Client: The target is a Sigma-70-like protein from Conexibacter: MQVASEQEQVDEGEERVASLVERGLFASALEFYGAAGAAIDCGGSEKPALRLDLDALQAVRAAMGALERRIAIAWGAGLSYERIASITRLELELVELIVRRQRAEPAR

The starting nanobody, numbered sequentially along its chain, is: QLQLVESGGGLVQAGGSMRLSCAASGTFSALFMGWHRQAPGKQRELVAKIVGPFTGYDDSVKGRFTISRDNTKNTVYLQMNSLKVEDTAVYYCAALTLDDGLTEYWGQGTQVTVSS

In silico complex, binder last:
């Protein structure tokens, strides 16, 4: 929630914030795809063919968490689901799910 | 749940071409798809992967195989050109989803046989 004085100074700040938000979101998506790509890579020559090892899963999980945080920031900054999906190359339905998970805890 | 169905395999003459398809059904949230193959008596090996905007290939198939994705049909393709007898294997489509924190899905496999 932003205070009223920030709204009044906001026109140039909103463009800078949107740009920073979009770049952070894009960078996190690239990191996530890198980790997930490594997890899909053929570990079968060195480990069980149908299983990910624990280190690979932890790397994907960490990158996924970072991406989910950036998606939440982008949503809170006013980016639409469609814009977030476009930047991240995620399916629209997955973006909606990620945002809804954060709304599913309404009271704390 | 996600189900993966491969199609397009069969018998082809060396030097020929073949296209495999992997159609996803159900709720499709898979971001990462790939093709693996396993020849008799050999270990399963990655052939090609598509991960977001990126693709990757095993060295033995670079320049001959192309992976692509059609998001409007929830389908991933493997175009195989200049096929060699060494390409004979069961080809498996695989996906890694985010639905419950990284679930692996595999198709049942499709046989590709390259005759000399």
């Amino acid at each position: 929630m932003q205070v009223a004085s920030e709204q009044e100074q906001v026109d140039e700040g909103e463009e800078r914030v949107a740009s920073l938000v979009e770049r952070g979101l894009f960078a996190s998506a690239l990191e996530f795809y890198g980790a997930a790509g490594a997890a899909i890579d053929c570990g079968g020559s060195e480990k069980p063919a149908l299983r990910l090892d624990l280190d690979a899963l932890q790397a994907v999980r960490a990158a996924m968490g970072a991406l989910e945080r950036r998606i939440a920031i982008a949503w809170g900054a006013g980016l639409s689901y469609e814009r977030i999906a476009s930047i991240t190359r995620l399916e629209l339905e997955l973006v909606e799910l990620i945002v809804r998970r954060q709304r599913a805890e309404p009271a704390r | 749940q996600l189900q993966l169905v491969e199609s397009g395999g069969g018998l082809v003459q060396a030097g020929g071409s073949m296209r495999l398809s992997c159609a996803a059904s159900g709720t499709f949230s898979a971001l990462f798809m790939g093709w693996h193959r396993q020849a008799p008596g050999k270990q399963r090996e990655l052939v090609a992967k598509i991960v977001g905007p990126f693709t990757g290939y095993d060295d033995s198939v670079k320049g001959r195989f192309t992976i692509s994705r059609d998001n409007t049909k929830n389908t991933v393709y493997l175009q195989m050109n200049s096929l060699k007898v060494e390409d004979t294997a069961v080809y498996y489509c695989a996906a890694l989803t985010l639905d419950d924190g990284l679930t692996e899905y595999w198709g049942q496999g499709t046989q590709v046989t390259v005759s000399s």

Consultant: Every structure and outcome here is computed, and none has been confirmed by experiment.

Client: Do K49->N in the binder's CDR2 and L96->M in its CDR3 give the target a stronger partner?

Consultant: No, a weaker one is predicted. Neither the start nor this variant has a reliable placement on the target, so contacts cannot explain why.

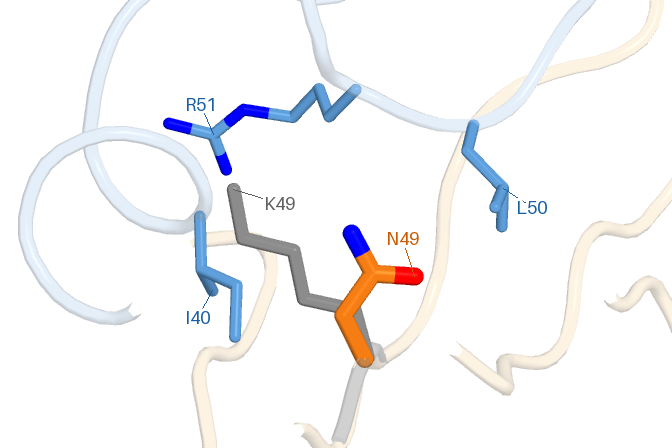
K49->N near target I40, L50 and R51, with the old binder overlaid on the new pose, the old side chain gray, the new orange and target residues blue. Here and below, any dashes link polar atoms that lie close in one sampled model; only those that persist from model to model count as bonds in the text.

Client: Is V51->A in CDR2, with L96->F and L98->R in CDR3, an upgrade?

Consultant: No, a predicted downgrade, and its position on the target is uncertain.

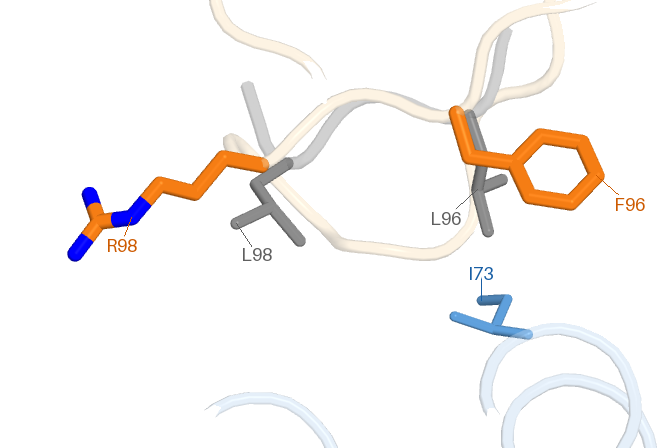
L98->R and L96->F with target I73, the old binder overlaid on the new pose.

Client: Does the CDR3 variant G101->V hold on more tightly?

Consultant: Seemingly not; its modelled grip loosens. Valine restricts a backbone more than glycine, but no dependable structure shows whether that matters.

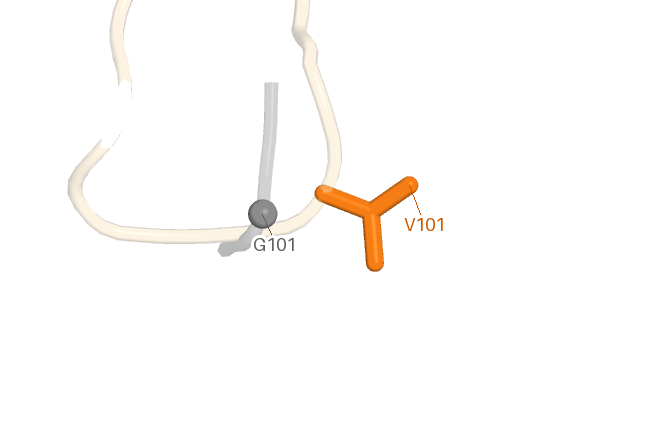
G101->V, the old binder overlaid on the new pose, with no target residue close enough to draw.

Client: Could you check whether S29->R and F32->D in CDR1, plus E104->R in CDR3, make a stronger partner?

Consultant: A weaker one, by prediction. The new charges bring no settled binding mode.

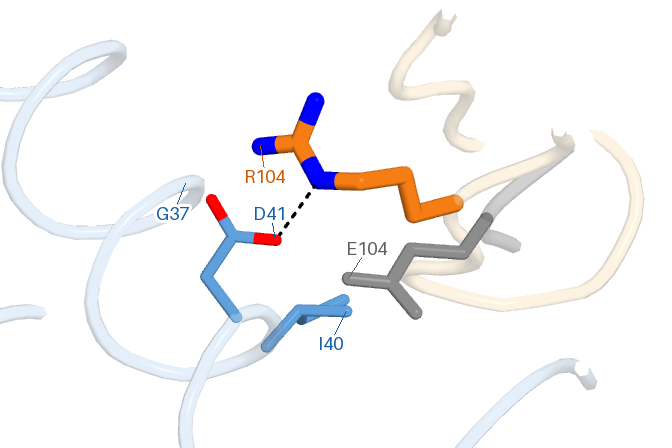
E104->R near target G37, I40 and D41, the old binder overlaid on the new pose.

Client: Is L31->F in CDR1, with V51->G and G56->T in CDR2, an upgrade?

Consultant: No, a computed downgrade, again without trustworthy contacts to interpret.

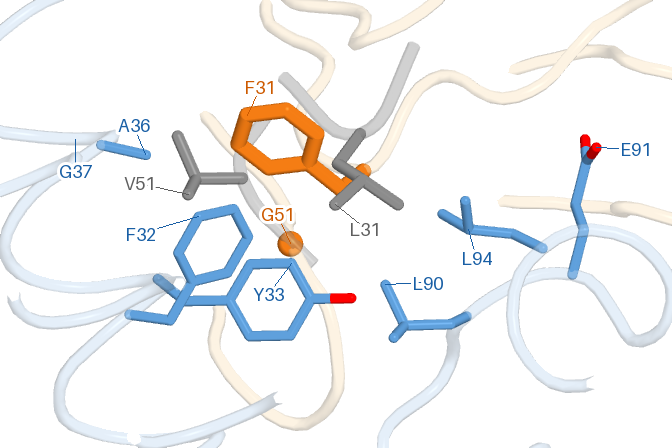
L31->F and V51->G with target F32, Y33, A36 and L94.

Client: Do L31->D, V51->I and L96->F, one in each CDR, tighten the hold?

Consultant: Seemingly not; the predicted grip slackens and the placement stays unresolved.

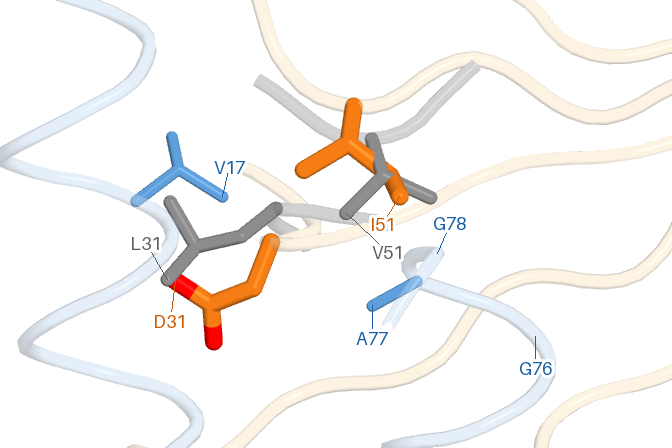
V51->I and L31->D with target V17, G76 and A77, the old binder overlaid on the new pose.

Client: Do P53->G and F54->S in CDR2, with L102->V in CDR3, make a stronger partner?

Consultant: No, a weaker one is expected. All three side chains shrink, and no clear pose emerges. The start remains the incumbent.

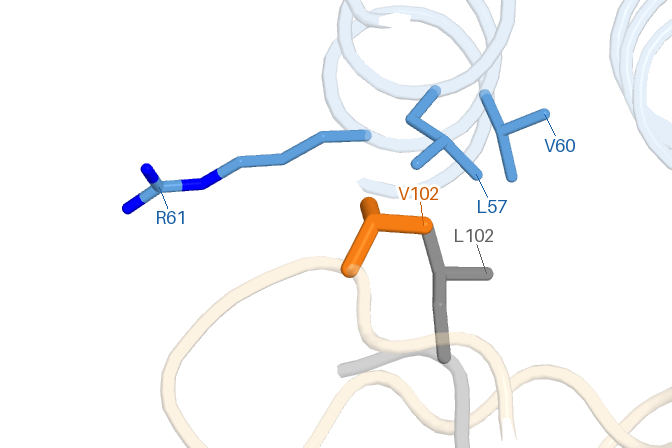
L102->V beside target L57, V60 and R61.

Client: Is L98->Y in CDR3 an upgrade?

Consultant: Yes, a predicted upgrade, and the new incumbent. The binder now takes a definite position, with Y98 lying against target M64, E68, L94, L97, I98 and R101 and hydrogen bonding to E68. Tyrosine probably suits this mixed patch because its ring covers nonpolar side chains while its hydroxyl reaches a carboxylate.

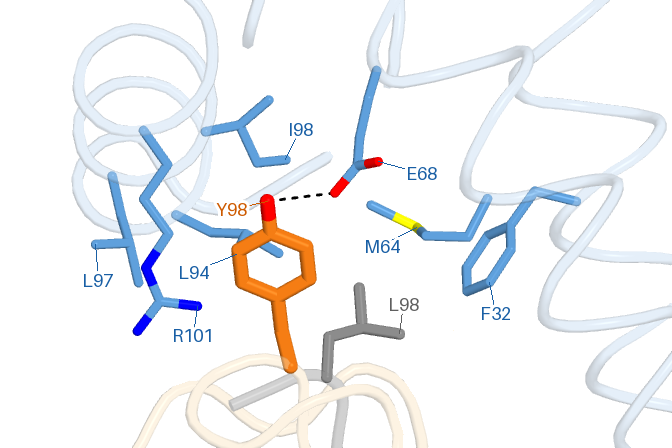
L98->Y among target M64, E68, L94, L97, I98 and R101.

Client: Does Y98->F, which keeps the ring but removes the hydroxyl bonded to target E68, hold on more tightly?

Consultant: Seemingly not; the modelled grip loosens and the pose becomes uncertain. That suggests the hydroxyl matters, and a ring alone is insufficient.

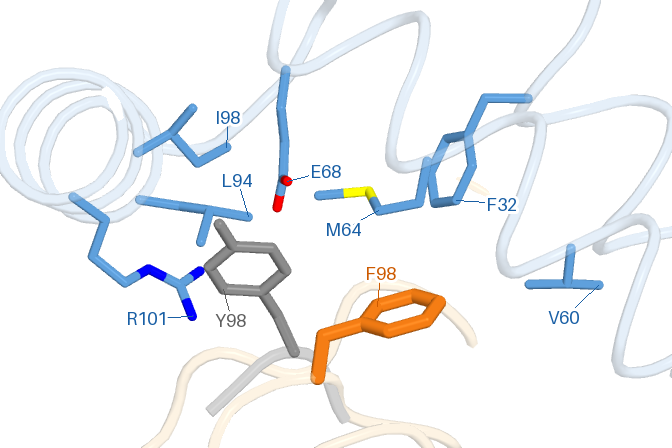
Y98->F among target M64, E68, L94 and R101.

Client: Binder L31 rests on target F32, F54 on target L30 and Y33, and L102 on target V60, R61 and M64, with a backbone hydrogen bond to R61. Do L31->F, F54->S and L102->I make a stronger partner?

Consultant: No, a weaker one is predicted, with no reliable placement. Losing the F54 ring is a plausible cause, but the mutations cannot be separated.

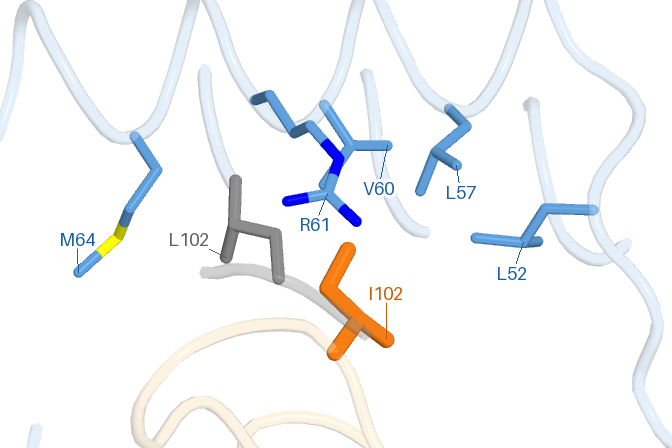
L102->I beside target L57, V60, R61 and M64.

Client: In CDR2, G52 only grazes target Y33. Is G52->S an upgrade?

Consultant: No, a computed downgrade, and the pose is no longer dependable. The loop may need glycine's small size or backbone freedom.

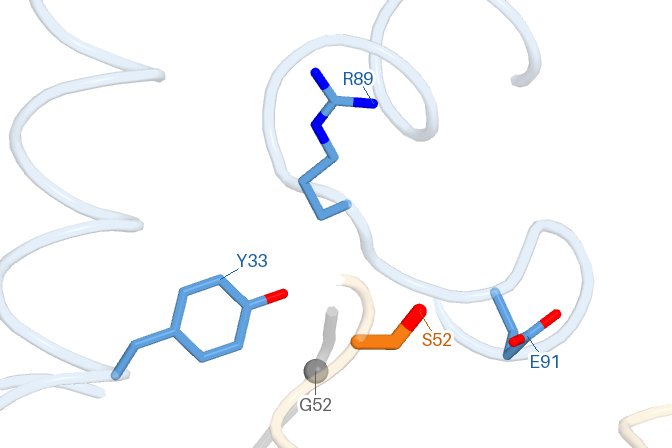
G52->S near target Y33, R89 and E91.

Client: Does F54->W, enlarging the ring that meets target L30 and Y33, tighten the hold?

Consultant: Seemingly not; the predicted grip stays similar, so the incumbent stands. W54 keeps Y33 but loses L30, while binder Y98 gains a backbone hydrogen bond to target R101. These changes may offset each other.

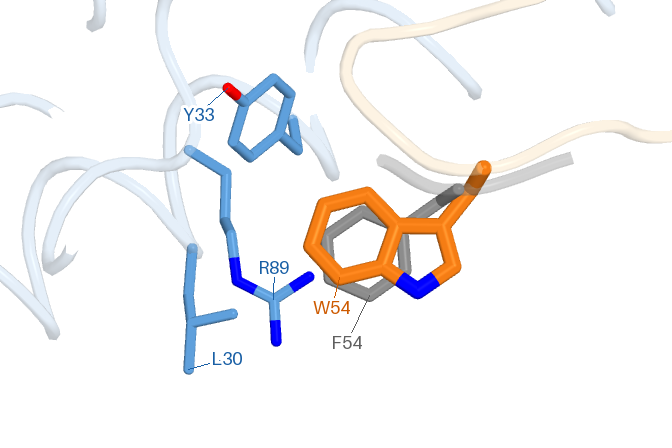
F54->W beside target L30, Y33 and R89.

Client: Does G52->M, at that light contact with target Y33, make a stronger partner?

Consultant: No, a weaker one in the model, without a settled pose. Both a small polar side chain and a long nonpolar one fare worse, supporting the idea that this spot needs glycine.

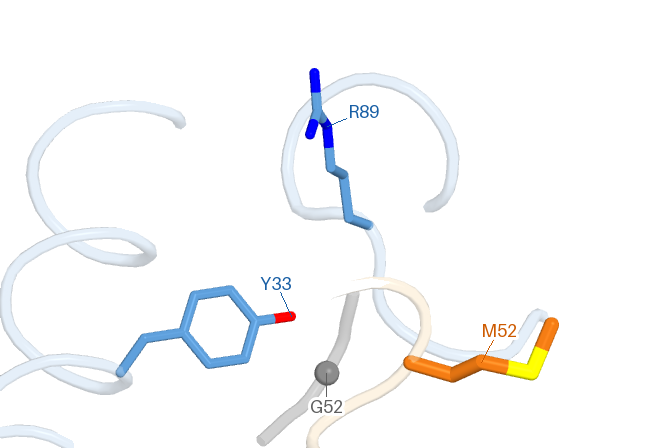
G52->M near target Y33 and R89, the variant overlaid on the earlier pose.

Client: In CDR3, L96 brushes target L57 and V60, while E104 lies against target R51 and L52 and hydrogen bonds to the L52 backbone. Is L96->W with E104->F an upgrade?

Consultant: No, more of a predicted sidegrade, and it is not kept. W96 reaches target I40, but F104 finds no consistent partner. Framework contacts also disappear, from binder R44 and Y92 to target L50 and from binder L46 to I40, perhaps cancelling any gain.

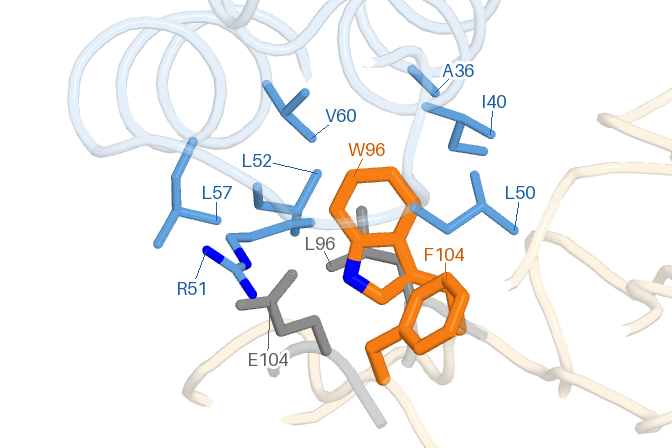
L96->W and E104->F with target I40, L50, R51 and L52.

Client: Binder T103 has no stable target contact. Does T103->D, paired with that same E104->F next door, hold on more tightly?

Consultant: Seemingly yes, by prediction, and this becomes the incumbent. D103 just reaches target R61, and F104 settles onto target I40, G43 and G44, where glycines probably leave room for a flat ring. Binder L96 gains target A36, and W106 gains target G43. Binder F32 shifts from target A36 and I40 to target F32, which binder L31 leaves. The aspartate's charge may help, or F104 may fit better without W96; neither mutation is tested alone.

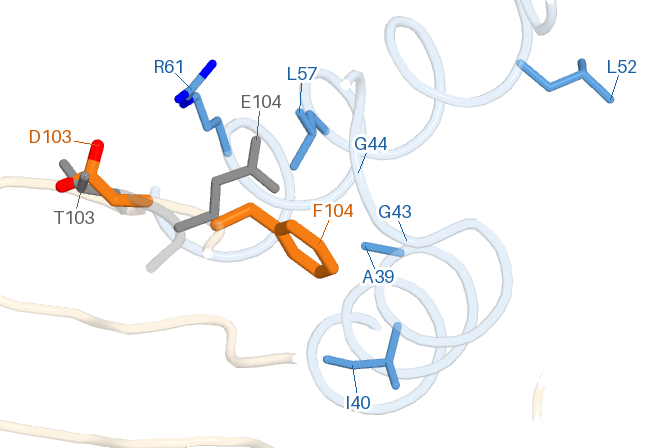
E104->F and T103->D with target I40, G43, G44 and R61.

Client: In CDR1, L31 now lacks a steady partner and G34 grazes target I40. L102 still sits on target V60, R61 and M64. Do L31->M, G34->S and L102->I make a stronger partner?

Consultant: Yes, a far stronger one is predicted, and all three carry forward. Their own contacts hardly change, and I102 retains the backbone hydrogen bond to R61. Elsewhere, binder F32 regains target A36 and L96 gains target I40. Binder Y98 picks up target F32, giving up M64, L97 and its bond to E68. The loops may seat better overall, but the contacts do not explain so large a gain or single out a mutation.

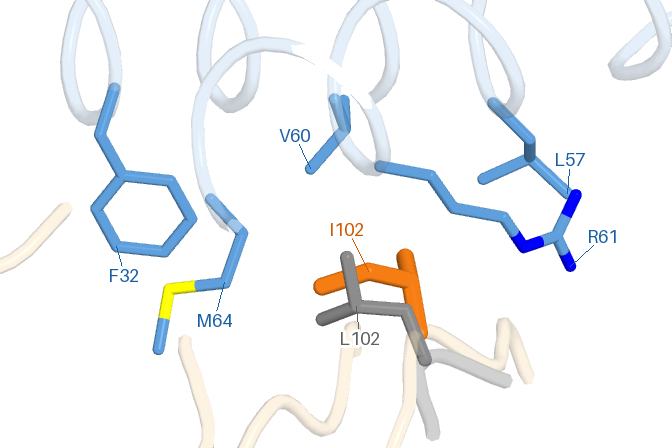
L102->I among target F32, L57, V60, R61 and M64.

Client: S29 in CDR1 skims target E91, and V51 in CDR2 rests on target Y33. Is S29->F with V51->T an upgrade?

Consultant: No, a large predicted downgrade. F29 lies against target E91 and L94, and binder M31 and Y98 gain contacts, but T51 only brushes target Y33 and I40. Binder P53, F54 and L96 lose target Y33, L30 and I40, respectively. Polar threonine may disturb the nonpolar CDR2 contact, or bulky F29 may tilt the binder away from it.

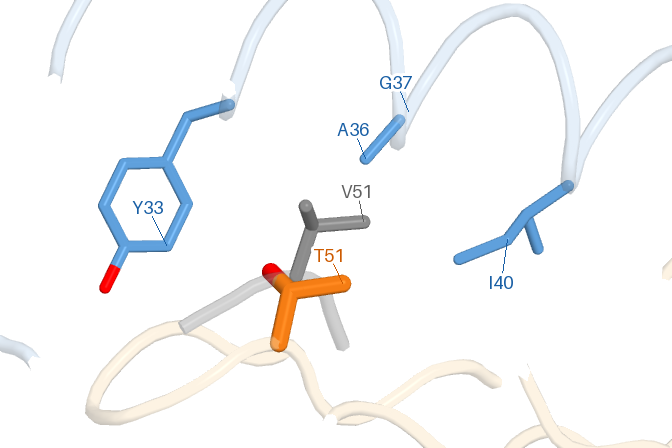
V51->T near target Y33, A36, G37 and I40.

Client: Binder F32 nestles against target F32, Y33 and A36, D99 in CDR3 has a backbone hydrogen bond to target R101, and S29 skims target E91. Do S29->R, F32->E and D99->N tighten the hold?

Consultant: Seemingly not; the computed grip loosens greatly. R29 meets target L94 and F104 gains target L52, but E32 merely grazes target A36 and I40, N99 has no lasting contact, and Y98 loses its packing and hydrogen bond with target E91. Replacing a ring with a charge on a nonpolar surface is a likely cost, though the other mutations may contribute.

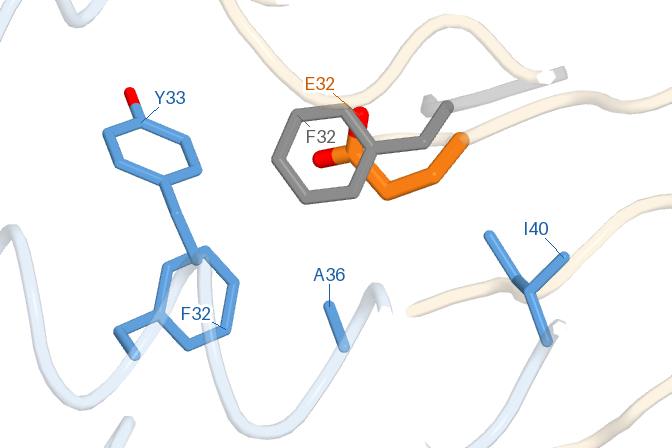
Binder F32->E facing target F32, Y33, A36 and I40.

Client: Does binder F32->W alone, at that same patch of target F32, Y33 and A36, make a stronger partner?

Consultant: No, a weaker one is predicted. W32 keeps only target F32, and binder Y98 swings from target F32 and E91 back to M64 and E68. The larger ring probably fits this helix face less well.

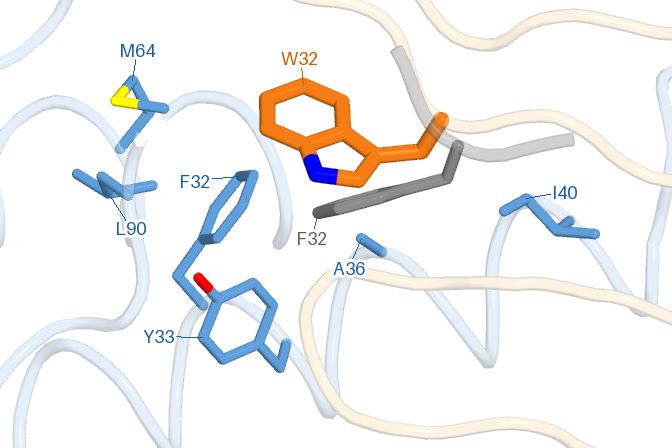
Binder F32->W with target F32, Y33, A36 and M64.

Client: Which design is best overall?

Consultant: The incumbent, carrying L31->M, G34->S, L98->Y, L102->I, T103->D and E104->F, is predicted to bind far better than the start, with a confidently modelled interface: QLQLVESGGGLVQAGGSMRLSCAASGTFSAMFMSWHRQAPGKQRELVAKIVGPFTGYDDSVKGRFTISRDNTKNTVYLQMNSLKVEDTAVYYCAALTYDDGIDFYWGQGTQVTVSS

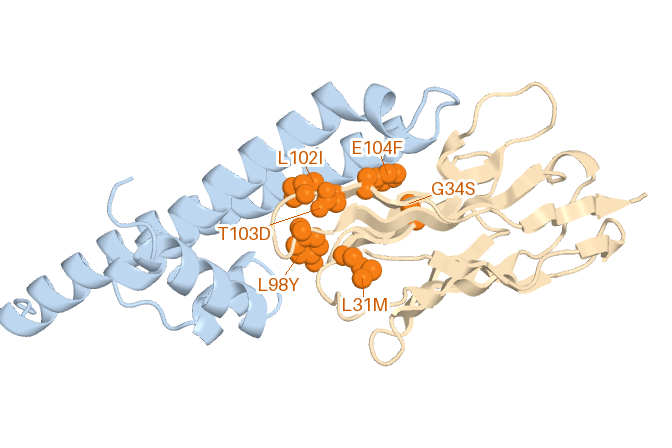
The final complex, with the target pale blue, the binder pale orange and side chains that differ from the start as orange spheres.

Client: What does this target want from a binder?

Consultant: The predictions favor nonpolar side chains fitted to its helices, edged by polar bonds. In CDR3, that means tyrosine at 98, with its ring on target F32 and L94 and a hydrogen bond to E91. They also favor a design with aliphatic L96 on target A36 and I40, I102 on target V60, R61 and M64, and aromatic F104 on target I40, G43 and L57.

In the other loops, they favor phenylalanine at binder 32, and V51, P53 and F54 clustered around target Y33, with tryptophan tolerated at 54. Binder K49 and D100 form salt bridges with target D41 and R101, respectively, while framework H36 and W106 cover target I40, G43 and G44.

They argue against removing the hydroxyl at binder 98, replacing glycine at 52 or enlarging the ring at 32. Acidic residues at 32 and polar ones at 51 or 54 also look unfavorable, although that evidence comes only from combined mutations.